Biochemist: What surface of the target does this binder cover? The target is a YopX protein domain-containing protein from Bacteroidales, and the design is a 78-residue minibinder.

Target sequence: MENKAVAFIKSNEWFKSTMVEHGTHNGYVAVPPVNKYHGMSYFDIEDIDVHGGITFSEPAINGEESFGSKRKYNPKYVGKRNPILDDVEFITDNTEVGDDWWIFGFDTFHYGDNEYDWDKQAVVQETRYLMEQLDK

Starting design: PSYREQLIERIEELLDEIAELNPYVAGKMAGYFASIEEIVDKGDPESPEALEALERHVAQLEEIKKKAEEDVAAEAGQ

Structural biologist: The binder's second and third helices lie across a target helix bearing Trp14 and Phe15, and across loops that include Thr18 to Val20 and Asp107 to Tyr111. All structures and outcomes here are computed, not measured.

Biochemist: I'll name mutations by binder position, and their contact partners are always the target's. Take tyrosine in place of Pro23, which rests against Asn74 from helix 2. Does it help, hurt or do neither?

Structural biologist: It is predicted to be neutral, so the start remains our working design. The tyrosine hydrogen-bonds to Asn62 and the Arg81 backbone and touches Tyr77, Lys80 and Pro83, yet these contacts bring no evident advantage.

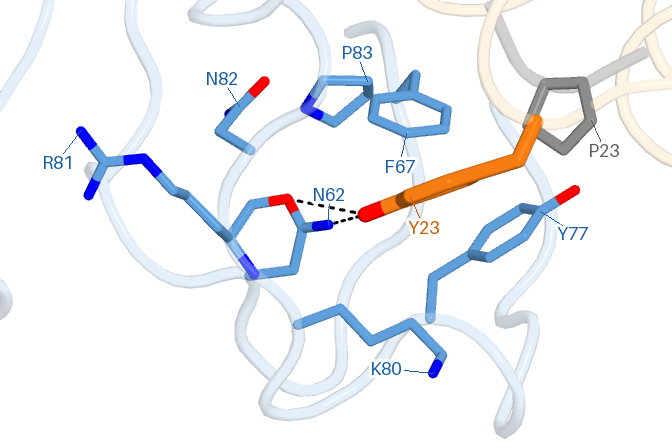
Tyrosine (orange) in place of Pro23 (gray), with the old binder laid onto the new pose and target residues including Asn62, Tyr77 and Pro83 in blue. Throughout, dashed lines are the polar contacts of just the one model drawn; the text follows the consensus of the predictions, so the two can differ.

Biochemist: Gly31, in helix 2, hydrogen-bonds through its backbone to Asp107. Does glutamine in its place gain or lose affinity?

Structural biologist: It loses predicted affinity, and the binder cannot be placed reliably. Probably this close approach leaves little room for a side chain.

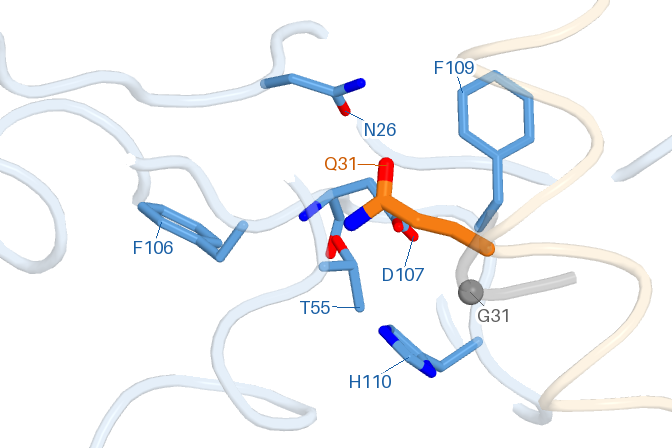
Glutamine in place of Gly31, overlaid on the earlier pose near target Thr55, Asp107 and His110.

Biochemist: True or false: tryptophan in place of Val25, which sits against Trp14 and Phe15 from helix 2, boosts affinity.

Structural biologist: False; computed affinity goes down. No dependable pose emerges, perhaps because the indole is too big for the space valine fills.

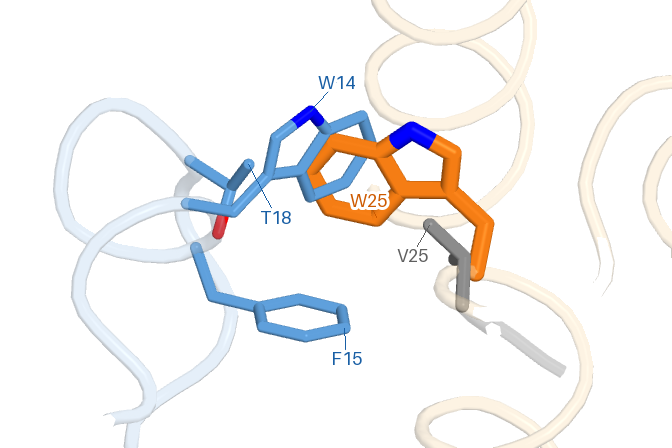
Tryptophan in place of Val25, overlaid on the earlier pose beside target Trp14 and Phe15.

Biochemist: Lys28, in helix 2, touches Phe15 and hydrogen-bonds to the Ser11 backbone, while its own backbone bonds to Asn26. How do you rate leucine in its place?

Structural biologist: It helps predicted binding and enters the working design. Leucine keeps the Phe15 and Asn26 contacts and trades Ser11 for Lys10. The binder's Tyr24 also reaches Lys10, and its Ile64 reaches Phe15. A nonpolar side chain likely suits that aromatic neighbor better than a charged one.

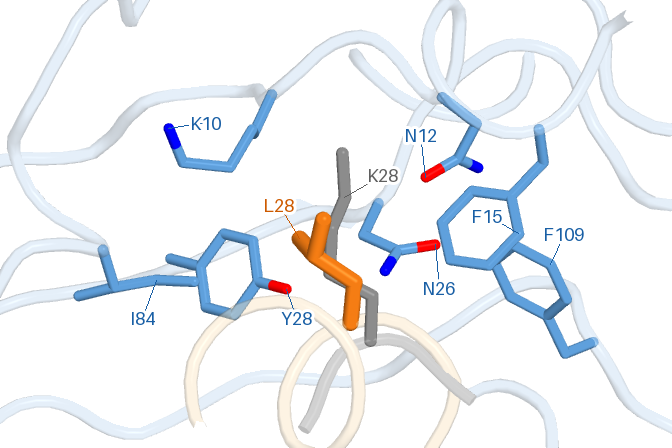
Leucine in place of Lys28, with target Lys10, Phe15 and Asn26.

Biochemist: In helix 3, take alanine in place of Glu63, leucine in place of Ile64 and valine in place of Ala68. Glu63 touches Thr18 and Met19, bonding to the latter's backbone; Ile64 meets Trp14, Phe15, Thr18 and Val20; Ala68 grazes Trp14. Gain or loss?

Structural biologist: Neither, by prediction, so none is kept. Ala63 has no lasting contact, Leu64 retains only Trp14, and Val68 still grazes it. New contacts from the binder's Met29 to Val20 and its Lys67 to Thr18 may compensate.

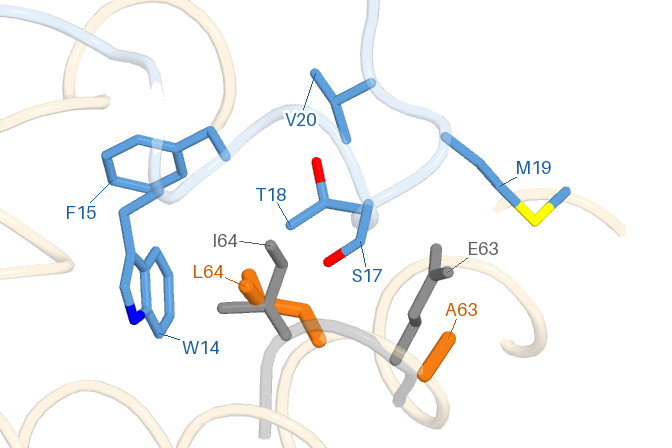
Leucine in place of Ile64 and alanine in place of Glu63, with target Trp14, Thr18 and Met19.

Biochemist: True or false: leucine alone in place of Glu63, beside Thr18 and Met19, raises affinity.

Structural biologist: False; modelled affinity stays level, and glutamate stays. Leucine touches both residues, and the binder's Gln60 takes over the bond to Met19, though its Ile64 loses Phe15 and Val20. The charge seems dispensable.

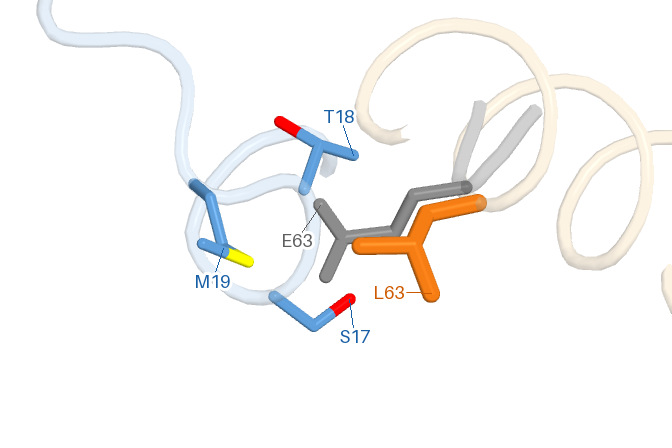
Leucine in place of Glu63, with target Ser17, Thr18 and Met19.

Biochemist: Rate glycine in place of Met29, the helix 2 residue lying against Phe15 and Phe109.

Structural biologist: It hurts predicted binding badly, leaving the pose uncertain. Glycine removes the side chain that meets both rings and may also loosen the helix.

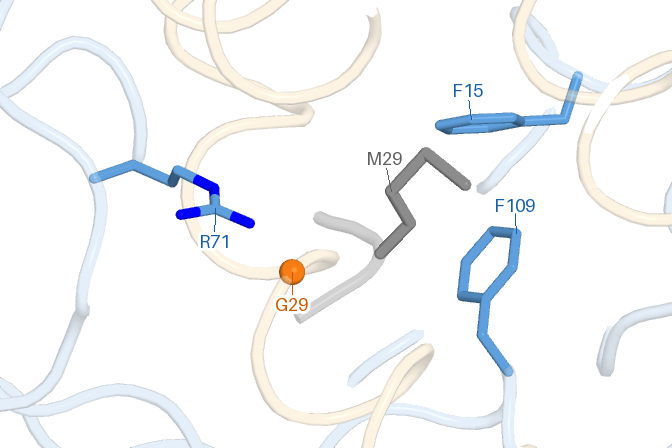
Glycine in place of Met29, overlaid on the earlier pose near target Phe15 and Phe109.

Biochemist: Another helix 2 candidate has histidine in place of Pro23, tryptophan in place of Gly27 and aspartate in place of Phe33. The originals touch Asn74, brush Phe56 and lean on Arg71, respectively. Does affinity rise or fall?

Structural biologist: It is predicted to fall steeply, with no trustworthy placement. Crowding at position 27 or losing the ring at 33 could be responsible, but the effects cannot be separated.

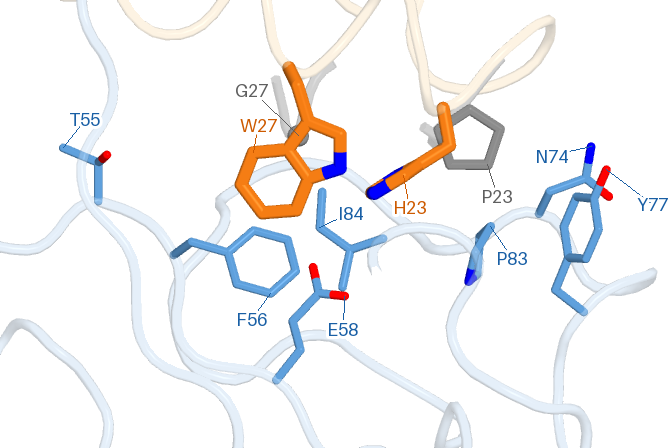
Tryptophan in place of Gly27 and histidine in place of Pro23, overlaid on the earlier pose near target Phe56 and Asn74.

Biochemist: Consider leucine in place of Gly31, the partner of Asp107, with tyrosines in place of Lys67 and Glu75 in helix 3. Lys67 lies along Trp14 and bonds to its backbone and to Ser17; Glu75 skims Lys76. True or false: affinity improves.

Structural biologist: False; expected affinity drops sharply, and the pose is unresolved. That fits crowding at position 31, as with glutamine, although either tyrosine could contribute.

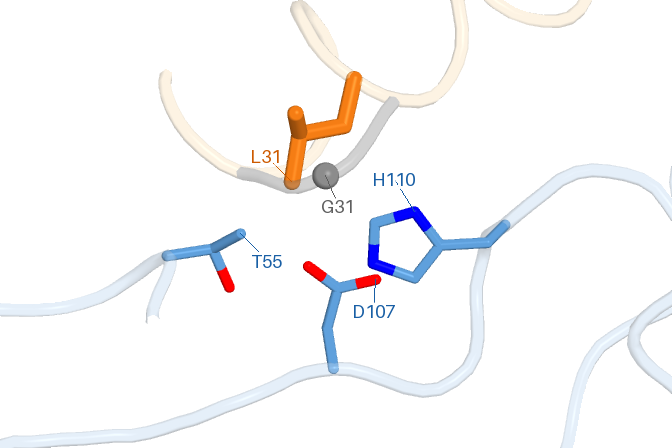
Leucine in place of Gly31, with target Thr55, Asp107 and His110.

Biochemist: Rate asparagine in place of Asp16, serine in place of Glu63 and proline in place of Ile64. Asp16, in helix 1, forms a salt bridge with Arg71; the others cover Trp14, Phe15 and Thr18 to Val20.

Structural biologist: Together they hurt predicted binding. The bridge disappears, Ser63 makes only glancing contacts, and Pro64 keeps just Phe15. The binder shifts, drawing its Val25 and Leu28 off Phe15. Proline may distort helix 3, but it isn't tested alone.

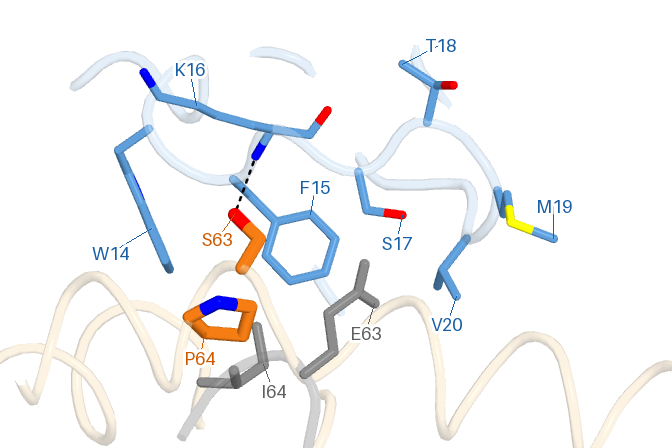
Proline in place of Ile64 and serine in place of Glu63, with target Trp14 through Val20.

Biochemist: Does glutamate in place of Met29, against Phe15 and Phe109, gain or lose affinity?

Structural biologist: It loses a great deal in the prediction, and no convincing pose appears. Burying a charge against two phenyl rings is probably costly.

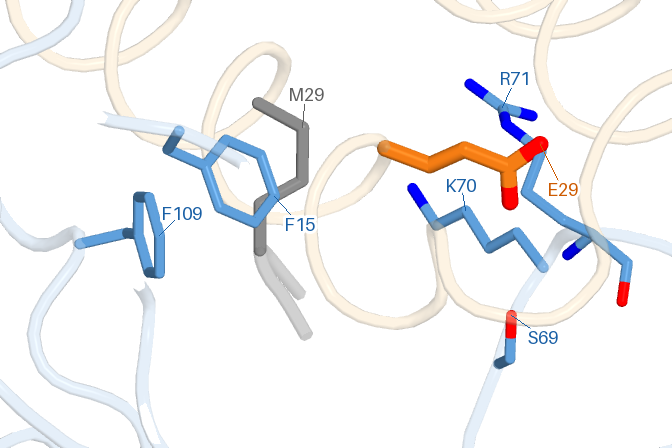
Glutamate in place of Met29, overlaid on the earlier pose near target Phe15, Arg71 and Phe109.

Biochemist: True or false: phenylalanine in place of Met29, facing those same rings, strengthens binding.

Structural biologist: False; computed affinity goes down. Both contacts survive, while the binder's Pro23 loses Asn74. The contacts explain little here, though flexible methionine may fit better than a rigid ring.

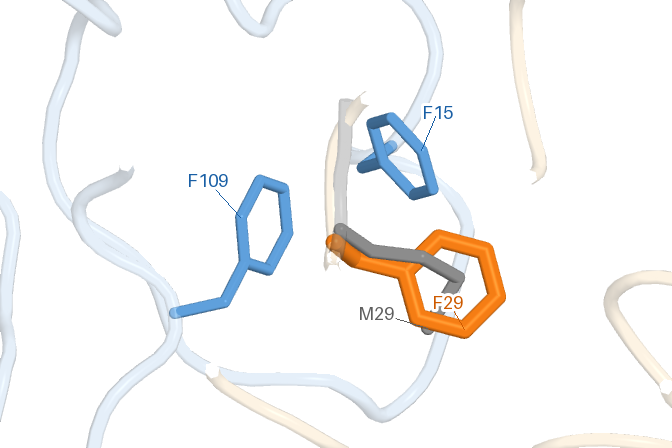
Phenylalanine in place of Met29, with target Phe15 and Phe109.

Biochemist: How do you rate tyrosine in place of Leu15, which touches Arg71 from helix 1?

Structural biologist: It helps modelled binding and joins the working design. Tyrosine lies against Lys70 and hydrogen-bonds to its backbone, and the binder's Ser35 bonds to the Tyr111 backbone. These apparently outweigh the loss of the binder's Asp16 salt bridge.

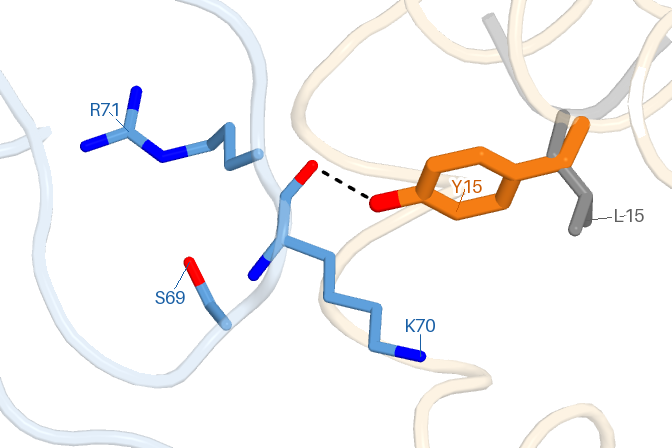
Tyrosine in place of Leu15, with target Ser69, Lys70 and Arg71.

Biochemist: Now put leucine in place of each of Tyr15, Glu37 and Glu63. Tyr15 contacts Lys70, Glu37 in helix 2 forms a salt bridge with that lysine, and Glu63 meets Thr18 and Met19. Gain or loss?

Structural biologist: A large predicted gain, making this the working design. Leu15 only brushes Arg71, Leu37 has no stable partner, and Leu63 covers Thr18 and Met19. The pose shifts: the binder's Tyr24 bonds to Tyr28 and its Leu28 meets Asp107 and Phe109, while its backbone bonds to Asn26, Asp107 and Phe109 go. Reseating may explain the gain, but no single mutation earns the credit; Leu63 alone is neutral in the earlier candidate.

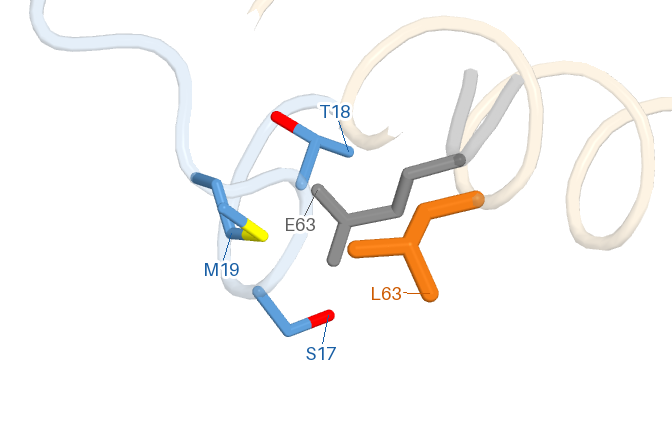
Leucine in place of Glu63, beside target Ser17, Thr18 and Met19.

Biochemist: True or false: asparagine in place of Lys67, which lies along Trp14 and bonds to its backbone, boosts affinity.

Structural biologist: False; predicted affinity falls. Asparagine touches Lys16 instead, and the binder's Ile64 and Asp71 also lose Trp14. It is probably too short to do lysine's job.

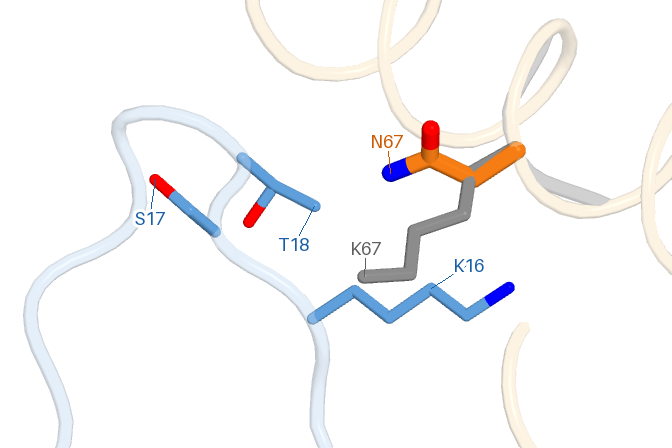
Asparagine in place of Lys67, with the old binder laid onto the new pose near target Lys16, Ser17 and Thr18.

Biochemist: Rate tryptophan in place of Leu15, valine in place of Gln60 and isoleucine in place of Lys67. Leu15 grazes Arg71, Gln60 in helix 3 touches Met19 and Val20 and bonds to the Met19 backbone, and Lys67 holds Trp14.

Structural biologist: They hurt computed binding severely, and the pose moves. Trp15 finds no steady partner, Val60 still touches Met19 and Val20, and Ile67 meets Trp14 and Phe15. Both hydrogen bonds to the target's backbone are gone, which plausibly contributes.

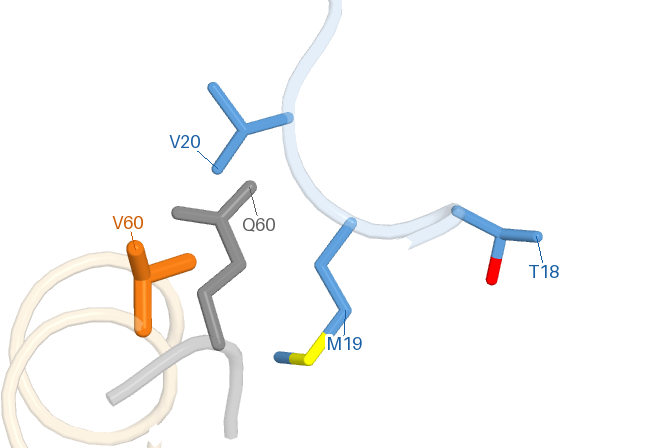
Valine in place of Gln60, with target Thr18, Met19 and Val20.

Biochemist: Does aspartate in place of Glu12, which just reaches Arg71 from helix 1, gain or lose affinity?

Structural biologist: Neither is predicted, so the working design stands. Aspartate makes no persistent contact, and the binder's Ala59 loses Met19. Position 12 seems peripheral.

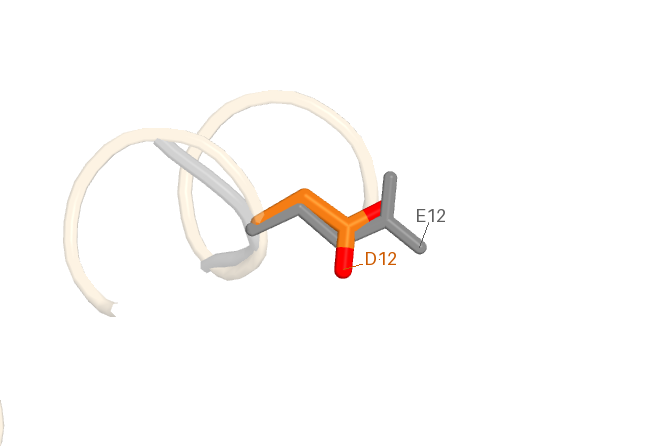
Aspartate in place of Glu12, with no target residue near enough to draw.

Biochemist: Tyr32, in helix 2, touches Val20, Phe109, His110 and Tyr111. True or false: glutamine in its place raises affinity.

Structural biologist: False; modelled affinity goes far down. Glutamine bonds to the Phe109 backbone, but that apparently cannot replace the ring's broad packing.

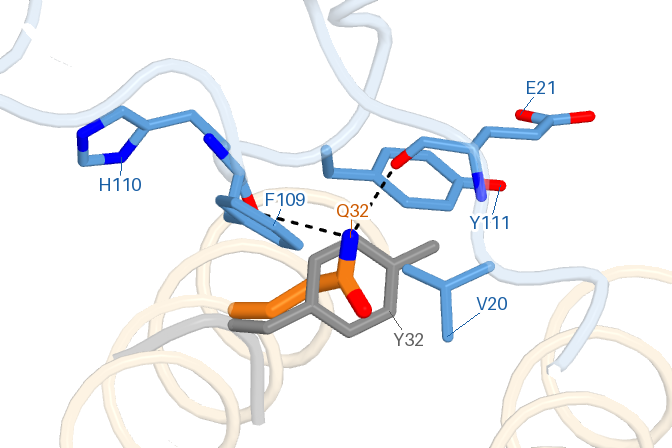
Glutamine in place of Tyr32, with target Val20, Phe109, His110 and Tyr111.

Biochemist: Rate tyrosine in place of Val25, against Trp14 and Phe15.

Structural biologist: It hurts predicted binding greatly. Tyrosine touches both rings, but the binder's Ile64 and Asp71 lose Trp14. As with tryptophan here, excess bulk is the likely trouble.

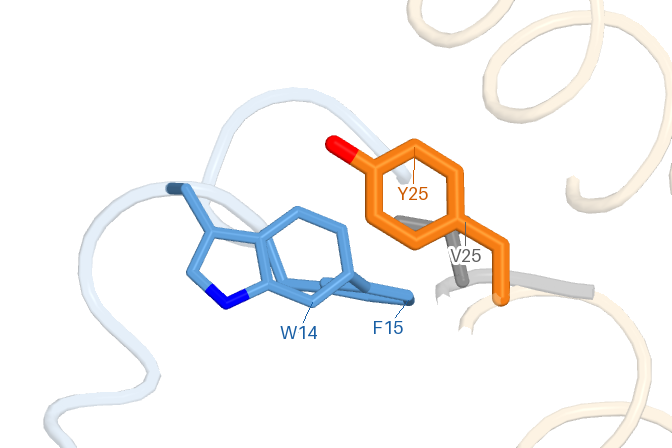
Tyrosine in place of Val25, with target Trp14 and Phe15.

Biochemist: Which design ranks highest overall?

Structural biologist: The one with leucine in place of Lys28, Glu37 and Glu63, and its original Leu15 restored. It is predicted to bind far better than the start, with a confidently modelled interface.

Final design: PSYREQLIERIEELLDEIAELNPYVAGLMAGYFASILEIVDKGDPESPEALEALERHVAQLELIKKKAEEDVAAEAGQ

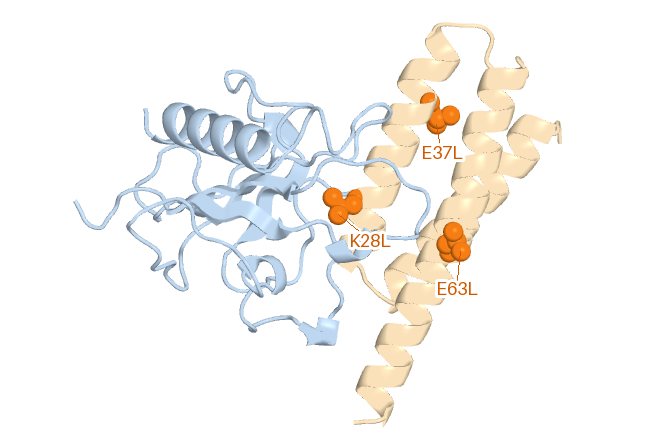
The whole final complex, with the target pale blue, the binder pale orange and side chains that differ from the start as orange spheres.

Biochemist: So what does this target want from a binder?

Structural biologist: The predictions favor closely fitted nonpolar cover for the target's Trp14, Phe15 and Phe109. On binder helix 2, that means compact valine at 25, leucine at 28 and flexible methionine at 29, with glycine at 31 and a tyrosine ring at 32 spanning the target's loops.

On helix 3, they favor isoleucine at 64 over the same aromatic patch, flanked by polar side chains: Gln60 reaching the target's Met19 backbone, and Lys67 and Asp71 bonding to its Trp14. Binder positions 12, 23 and 63 appear more tolerant, and the leucines at 37 and 63 are favored only as part of a combination.

They argue against bulky rings at 25, added side chains at 31, glycine, negative charge or a rigid ring at 29, removing the ring at 32, and shortening Lys67. Proline within helix 3 is also suspect.